Side-chain replacements in a minibinder designed against L-2,4-diaminobutyric acid acetyltransferase

The target was L-2,4-diaminobutyric acid acetyltransferase from Oceanospirillum: MTSFEKKFIFKQPTPEDGLLVQDLIQQCPPLDLNSSYCYMLCCTLWARTSICVWQKNGESSKAQLVGFISAFIRPDQERSLFVWQVAVAESARGNGLARQMLNALLQRPACAQVEEVQTTISPDNKASWRTFNALAAQLDCPSRTENFLDKELHFNGLHESELLFIIGPFLNPPPAA

The starting design was a 70-residue minibinder: PAYVNDEGDDTFSDQELDNMARRIVASLRSPEVSDLTYELIERIFDTLDDETLAKLLPRIDVAMAEAEAQ

Here is the predicted structure of the unmutated complex.
């Protein structure tokens, strides 16, 4: 008897997804949990640069939200896609979904002029460094870090520092994964 | 953005390892090289298992030699 294939469906968010997104983020420490209104904005105003992943396991029509990226084009750097949060449900990890979501976003019409990906990563977050370094290697482009938000200077000790990781410039459109 | 827990079962293709090596060498040779550059390279290495490092290091040697020849 063959095992059933996992099926992952990548879709642009809709307003109806906002509370499900918030629930997913809550299950993904150490990601900051934002207000429900923040996720509604991600699923409306930034929907074209954001992505959801749904999983079906051969059951009826009920799919489960298992992945999410919130991202937007920086208003002050119109060729830079800023990736805000990347979340994959624990049950769906090990399937390469973070990189697949990033690749899908870079192929969106809204990202047609993007030549650079930027994100913030706390210094000790090995999973995020690995994911974005892998993206940089895939895109075959330069990468660098900059100091951005400091634990003491900006967060007064309440949040770890965030380094800005900058990947690009790369060809537009970038090669498919 | 924190990506907690591991999609760390992704492997790097030969092309990705070549790209990574060239990028590391280019960063080290850049006039913009800084302490942040060395810290990034260290973090990249910290995310790689021994098997991946064993594949990457010879590629770095080749990329360095190619950069010096040009």

The site centered on the target helix from Lys126 to Gln138, with the following loop and strand on one side and the region around Arg99 on the other. The binder covered it with two helices and an N-terminal loop. Each round made replacements in the parent, the best binder up to that point. All structures and effects described here were predicted by a model, and none was tested experimentally.

The first round put valine in place of Ala2 and isoleucine in place of Tyr3, and predicted affinity was essentially unchanged. Both loop residues moved from glancing to closer contact with target Val86, but this brought no clear benefit, and the starting design remained the parent.

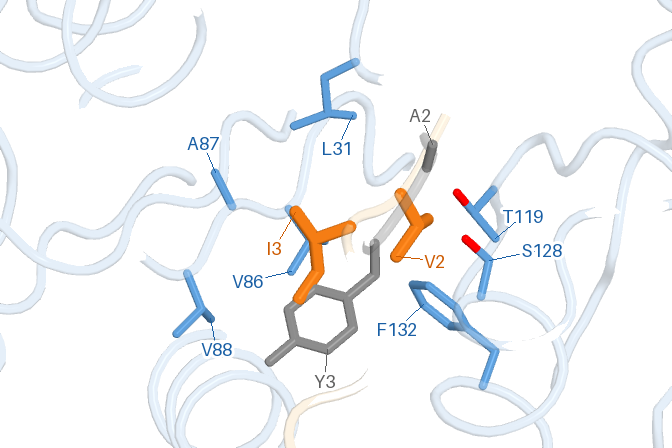
Valine for Ala2 and isoleucine for Tyr3 near target Leu31, Val86 and Phe132, with old side chains in gray, new ones in orange and target residues in blue. Dashes in these pictures mark polar contacts in a single prediction; the text counts only contacts that most of the models share.

Phenylalanine in place of Arg22, with threonine in place of Arg43, was expected to hurt greatly. Arg22, in the first helix, had formed a salt bridge with target Asp140, while Arg43, in the second, had hydrogen-bonded to the backbone of target Pro123. The variant could not be placed reliably, and either loss may have contributed.

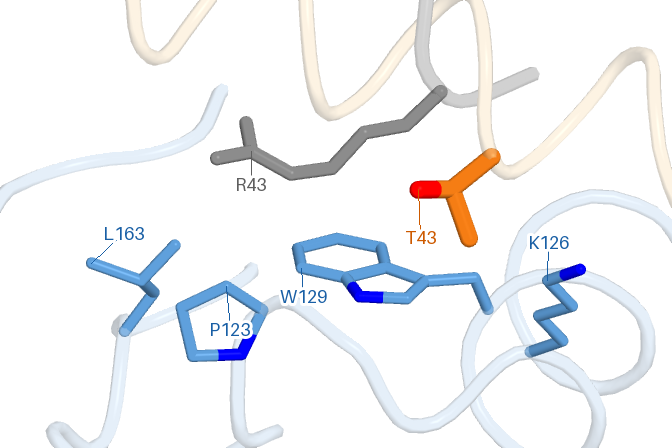
Threonine for Arg43, with target Pro123, Lys126 and Trp129.

The third round combined threonine in place of Asp6 with tyrosine in place of Leu48, and predicted affinity fell sharply. The original loop residues had only grazed the target, Asp6 at its Arg93 and Gly94, and Leu48 at its Arg130. No dependable arrangement emerged, and such faint contacts did not explain the loss.

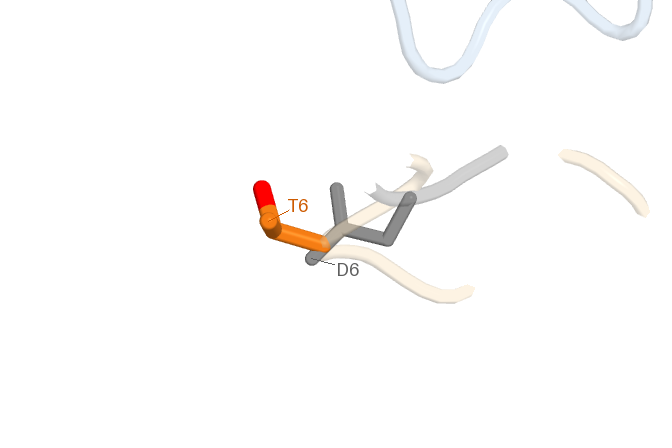
Threonine for Asp6, with no target residue near enough to be drawn.

Leucine in place of Arg43, tried alone, was computed to be favorable and was carried forward. It gave up the hydrogen bond to target Pro123 but still lay against that residue and Trp129, whose largely nonpolar rings probably suited leucine better than a charged group. Farther away, binder Ala2, Asp9 and Asp10 gained hydrogen bonds to the target.

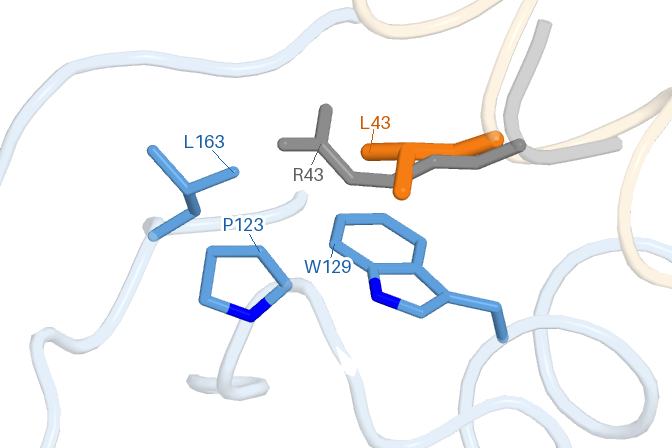
Leucine for Arg43 beside target Pro123, Trp129 and Leu163.

With histidine in place of Arg23 and arginine in place of Leu36, predicted affinity rose, and this variant became the parent. In the first helix, His23 exchanged a salt bridge with target Asp140 for a hydrogen bond, kept the bond to that residue's backbone and added one to the backbone of Cys141. In the second helix, Arg36 stayed against target Glu146, reached Thr145 and hydrogen-bonded to Asn147. This round alone could not divide the credit.

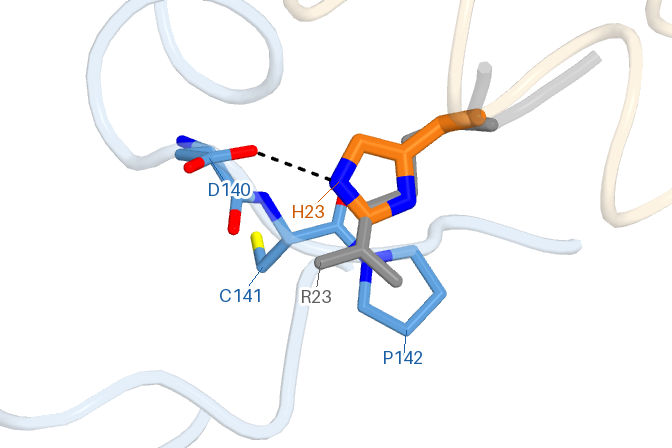
Histidine for Arg23 at target Asp140, Cys141 and Pro142.

The sixth round, valine in place of Tyr3 and arginine in place of Phe12, was computed to be unfavorable. Val3 preserved much of tyrosine's contact, including a backbone hydrogen bond to target Ser128. Phe12 had covered target Ala134 and Ala137, whereas arginine left Ala137 and brought a positive charge near target Arg99. Repulsion was a plausible cause, although it was not isolated.

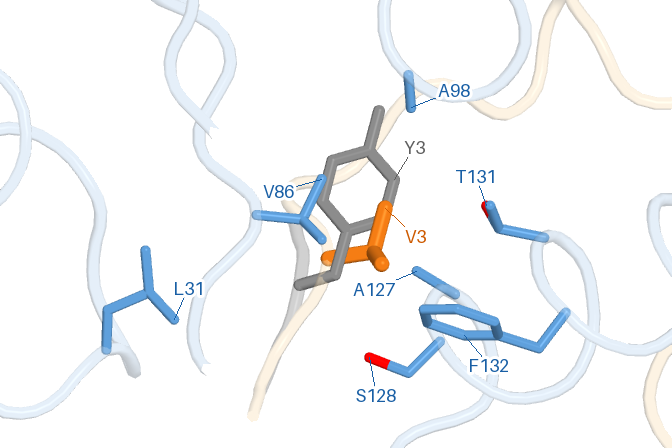
Valine for Tyr3 among target Val86, Ser128, Thr131 and Phe132.

Restoring leucine in place of Arg36 left predicted affinity about level, and the parent was retained. Leucine lost the hydrogen bond to target Asn147 and only brushed the strand. That bond therefore appeared dispensable, which pointed to His23 as the main source of the fifth round's gain.

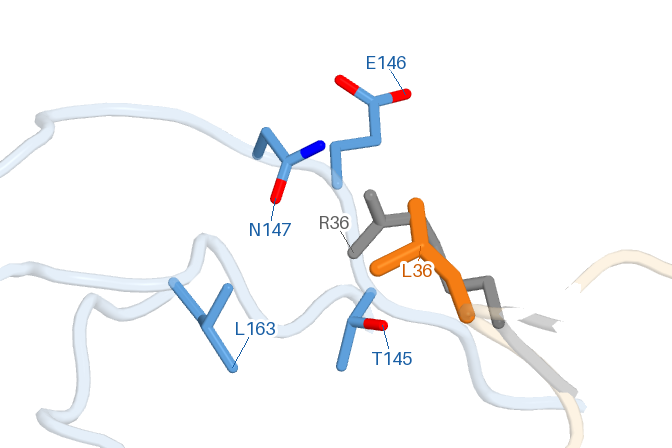
Leucine for Arg36 alongside target Thr145, Glu146 and Asn147.

Valine in place of Ala2, together with glutamate in place of Arg36, was computed to be neutral. Position 2 remained loosely associated with the target, and Glu36 still hydrogen-bonded to target Asn147 while losing contact with Thr145 and Glu146. Tolerance of a reversed charge suggested that position 36 contributed little electrostatically.

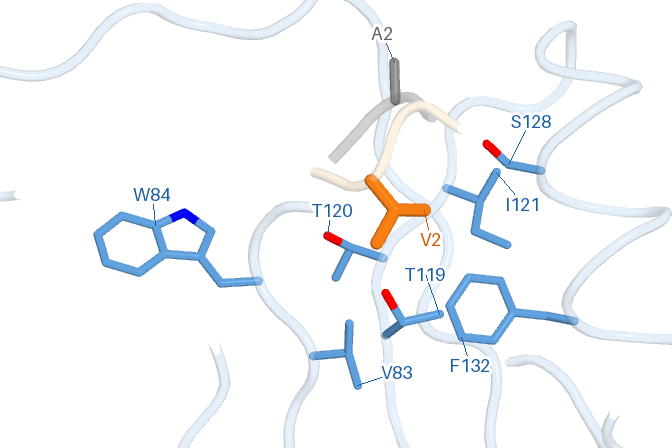
Valine for Ala2 near target Trp84, Thr120 and Ser128.

In the ninth round, leucine in place of Pro1 and valine in place of His23 lowered predicted affinity steeply. Pro1 had rested against target Gln85 and Thr120, and His23 had bonded to target Asp140 and Cys141. A valine side chain cannot form hydrogen bonds, which offered one explanation, but there was no trustworthy model of the complex to support it.

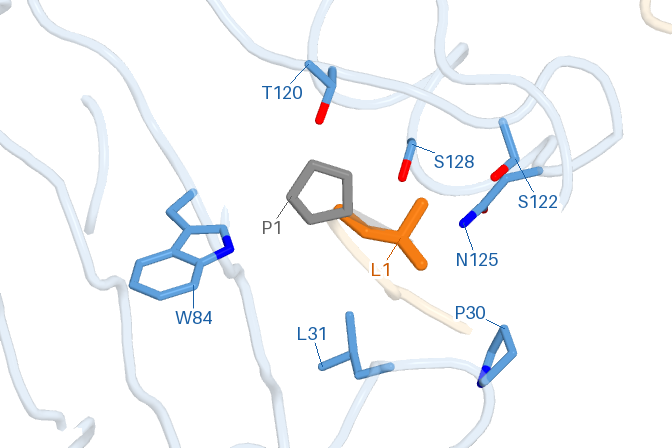
Leucine for Pro1, with target Leu31, Trp84 and Thr120.

Histidine in place of Asp10, paired with tyrosine in place of Leu48, was computed to be strongly unfavorable. Asp10 had made a salt bridge with target Arg130 and a hydrogen bond with Thr131; histidine instead bonded to target Arg99 and touched Ala134. Tyr48 scarcely reached the target. The lost charge may have mattered, but both variants carrying Tyr48 fared badly, so tyrosine could also have been responsible.

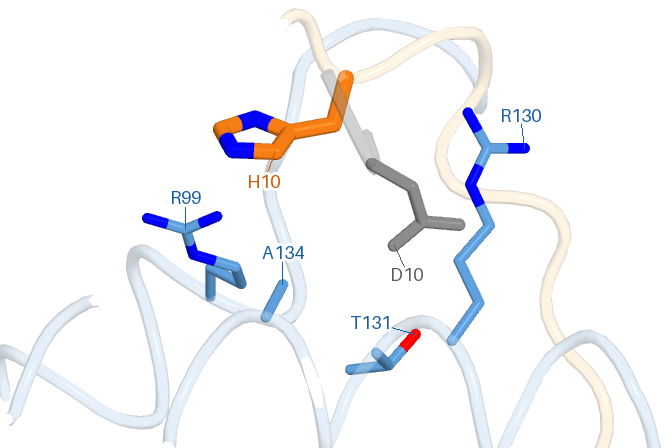
Histidine for Asp10 among target Arg99, Arg130, Thr131 and Ala134.

Serine in place of Pro1 and tyrosine in place of Met20 were together expected to hurt. Ser1 hydrogen-bonded to target Trp84 and Glu162, and Tyr20 added a bond to target Asn133 while keeping methionine's contact with Ala137. However, binder Asn19 drew away from target Ala137, and binder Thr47 from target Arg130. The bulky ring may have disturbed the seating of the helices.

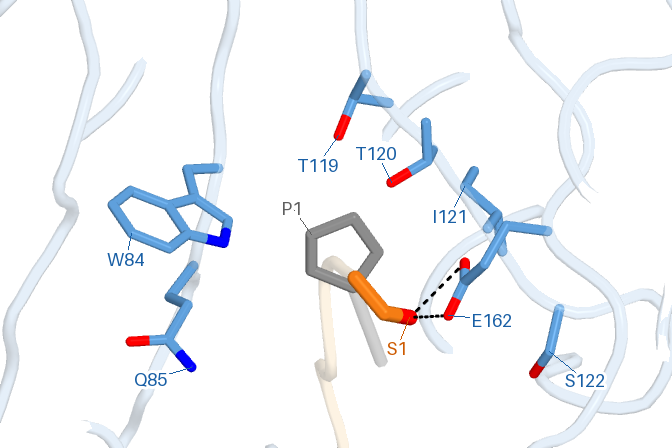
Serine for Pro1 near target Trp84, Gln85, Thr120 and Glu162.

The twelfth round put phenylalanine in place of His23 and histidine in place of Arg36, and predicted affinity fell far below the parent's. The binder shifted on the target. Phe23 lay against target Trp129 and Phe165, away from the Asp140 loop, and His36 moved toward target Pro123 and Ser161. A ring without hydrogen-bonding groups apparently could not hold the first helix in position, although His36 may have shared the blame.

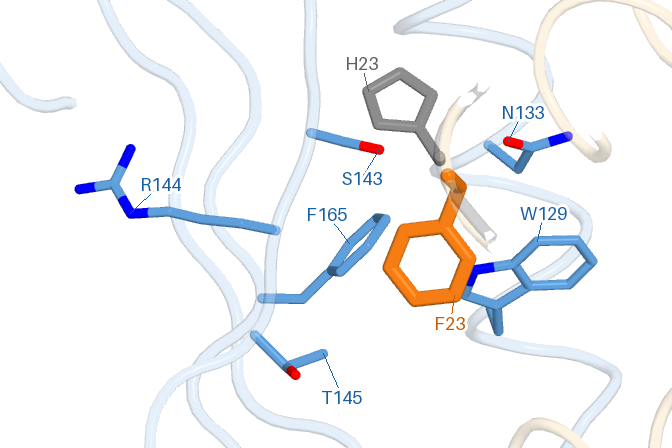
Phenylalanine for His23 near target Trp129, Arg144 and Phe165, with the old binder laid onto the new pose.

Alanine in place of Tyr3, with glutamine in place of Arg36, was expected to make little difference. Ala3 kept the contact with target Val86 and the backbone hydrogen bond to Ser128, while Gln36 merely skimmed the target strand. Neither large side chain seemed necessary.

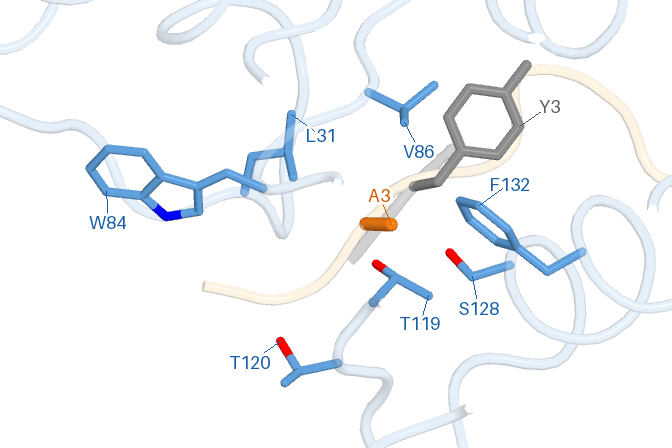
Alanine for Tyr3 beside target Val86, Ser128 and Phe132.

Valine in place of Ala2 and alanine in place of Thr47 were expected to help, and both entered the parent. Val2 made only marginal contact. Ala47, in the second helix, remained against target Lys126, Trp129 and Arg130 despite losing a backbone hydrogen bond to Arg130. Binder Met20 gained contact with target Asn133, and binder Leu43 with target Pro123. Since Val2 had appeared in two neutral variants, the likelier cause was that a smaller residue at position 47 let the helix settle better.

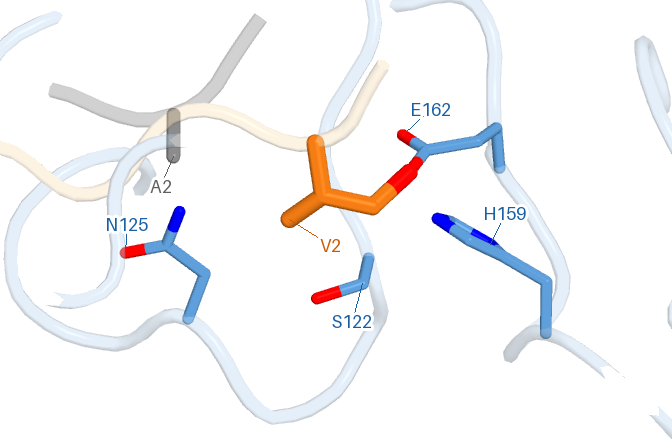
Valine for Ala2 near target Ser122, Asn125 and Glu162, with the old binder superimposed on the new pose.

Proline in place of Glu7 and leucine in place of Arg36 produced no appreciable change in predicted affinity. Position 7 traded a faint contact with target Ala127 for one with Arg130, and Leu36 sat more loosely by target Glu146. Both positions appeared peripheral.

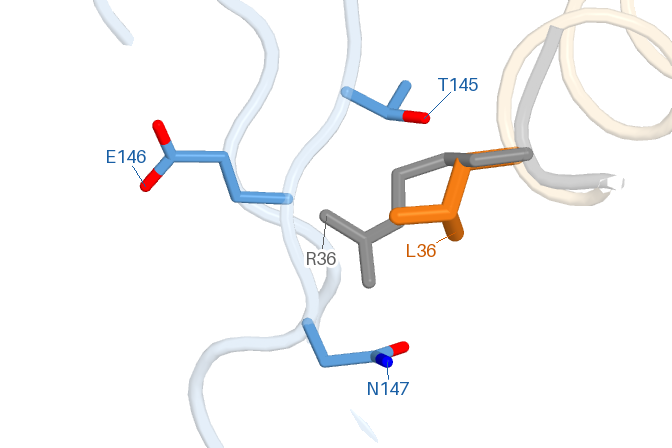
Leucine for Arg36 next to target Thr145, Glu146 and Asn147.

Histidine in place of Asn19, a single replacement in the first helix, was computed to be highly unfavorable. It preserved the hydrogen bond to the backbone of target Ala137 and the contact with Asp140, but no longer fitted closely against Ala137. The ring may have been too large for a space suited to an amide, though this modest change in contacts did not fully explain so large a loss.

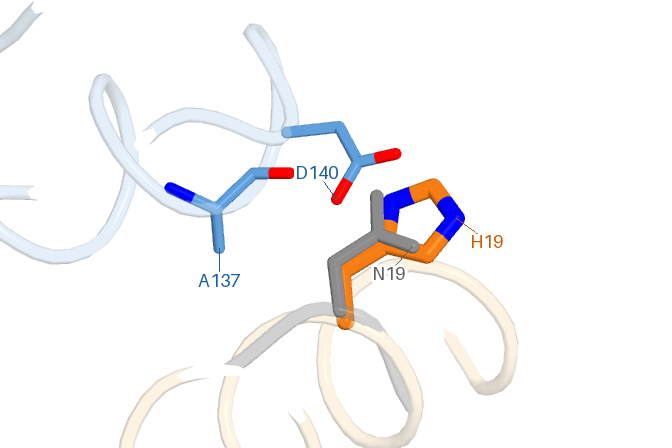
Histidine for Asn19 at target Ala137 and Asp140.

With serine in place of Pro1 and histidine in place of Asp6, predicted affinity held roughly steady, and neither was kept. Position 1 moved from target Asp32 to Trp84, and His6 lay against target Arg93 as aspartate had, suggesting that a negative charge was not required there.

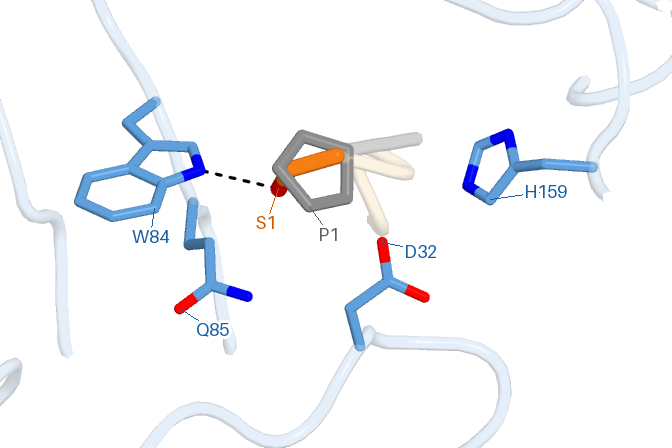
Serine for Pro1, with target Asp32, Trp84 and Gln85.

The best design came from the fourteenth round and carried Val2, His23, Arg36, Leu43 and Ala47. Its interface was modelled with confidence, and its predicted affinity was far above that of the start.

Its sequence was: PVYVNDEGDDTFSDQELDNMARHIVASLRSPEVSDRTYELIELIFDALDDETLAKLLPRIDVAMAEAEAQ

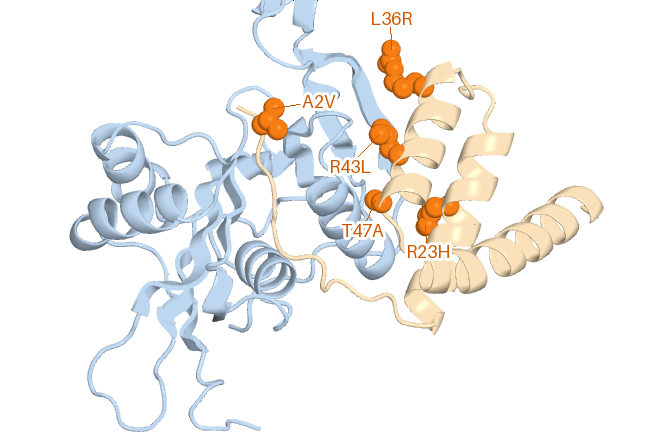
The whole final complex, with the target in pale blue, the binder in pale orange and the side chains that differ from the start as orange spheres.

Overall, the predictions favored polar side chains where the binder's first helix met the end of the target helix and its following loop: a compact Asn19 at target Ala137, and a hydrogen-bonding His23 at target Asp140 and Cys141. Binder Arg22 paired with target Asp140, and the acidic Asp10 and Glu16 with target Arg99, although their separate contributions were not established. Elsewhere the preference was for nonpolar residues, with binder Leu40, Leu43 and a small Ala47 around target Trp129, and binder Phe12, Met20 and Ile44 over the target surface from Asn133 to Ala137.

Binder positions 2, 3 and 36 accepted varied side chains, and extra hydrogen bonds did not by themselves ensure a gain. The predictions argued directly against histidine at position 19. On the weaker evidence of paired replacements, they also disfavored nonpolar residues at 23, loss of charge at 10 or 22, tyrosine at 20 or 48, and a positive charge at 12 beside target Arg99.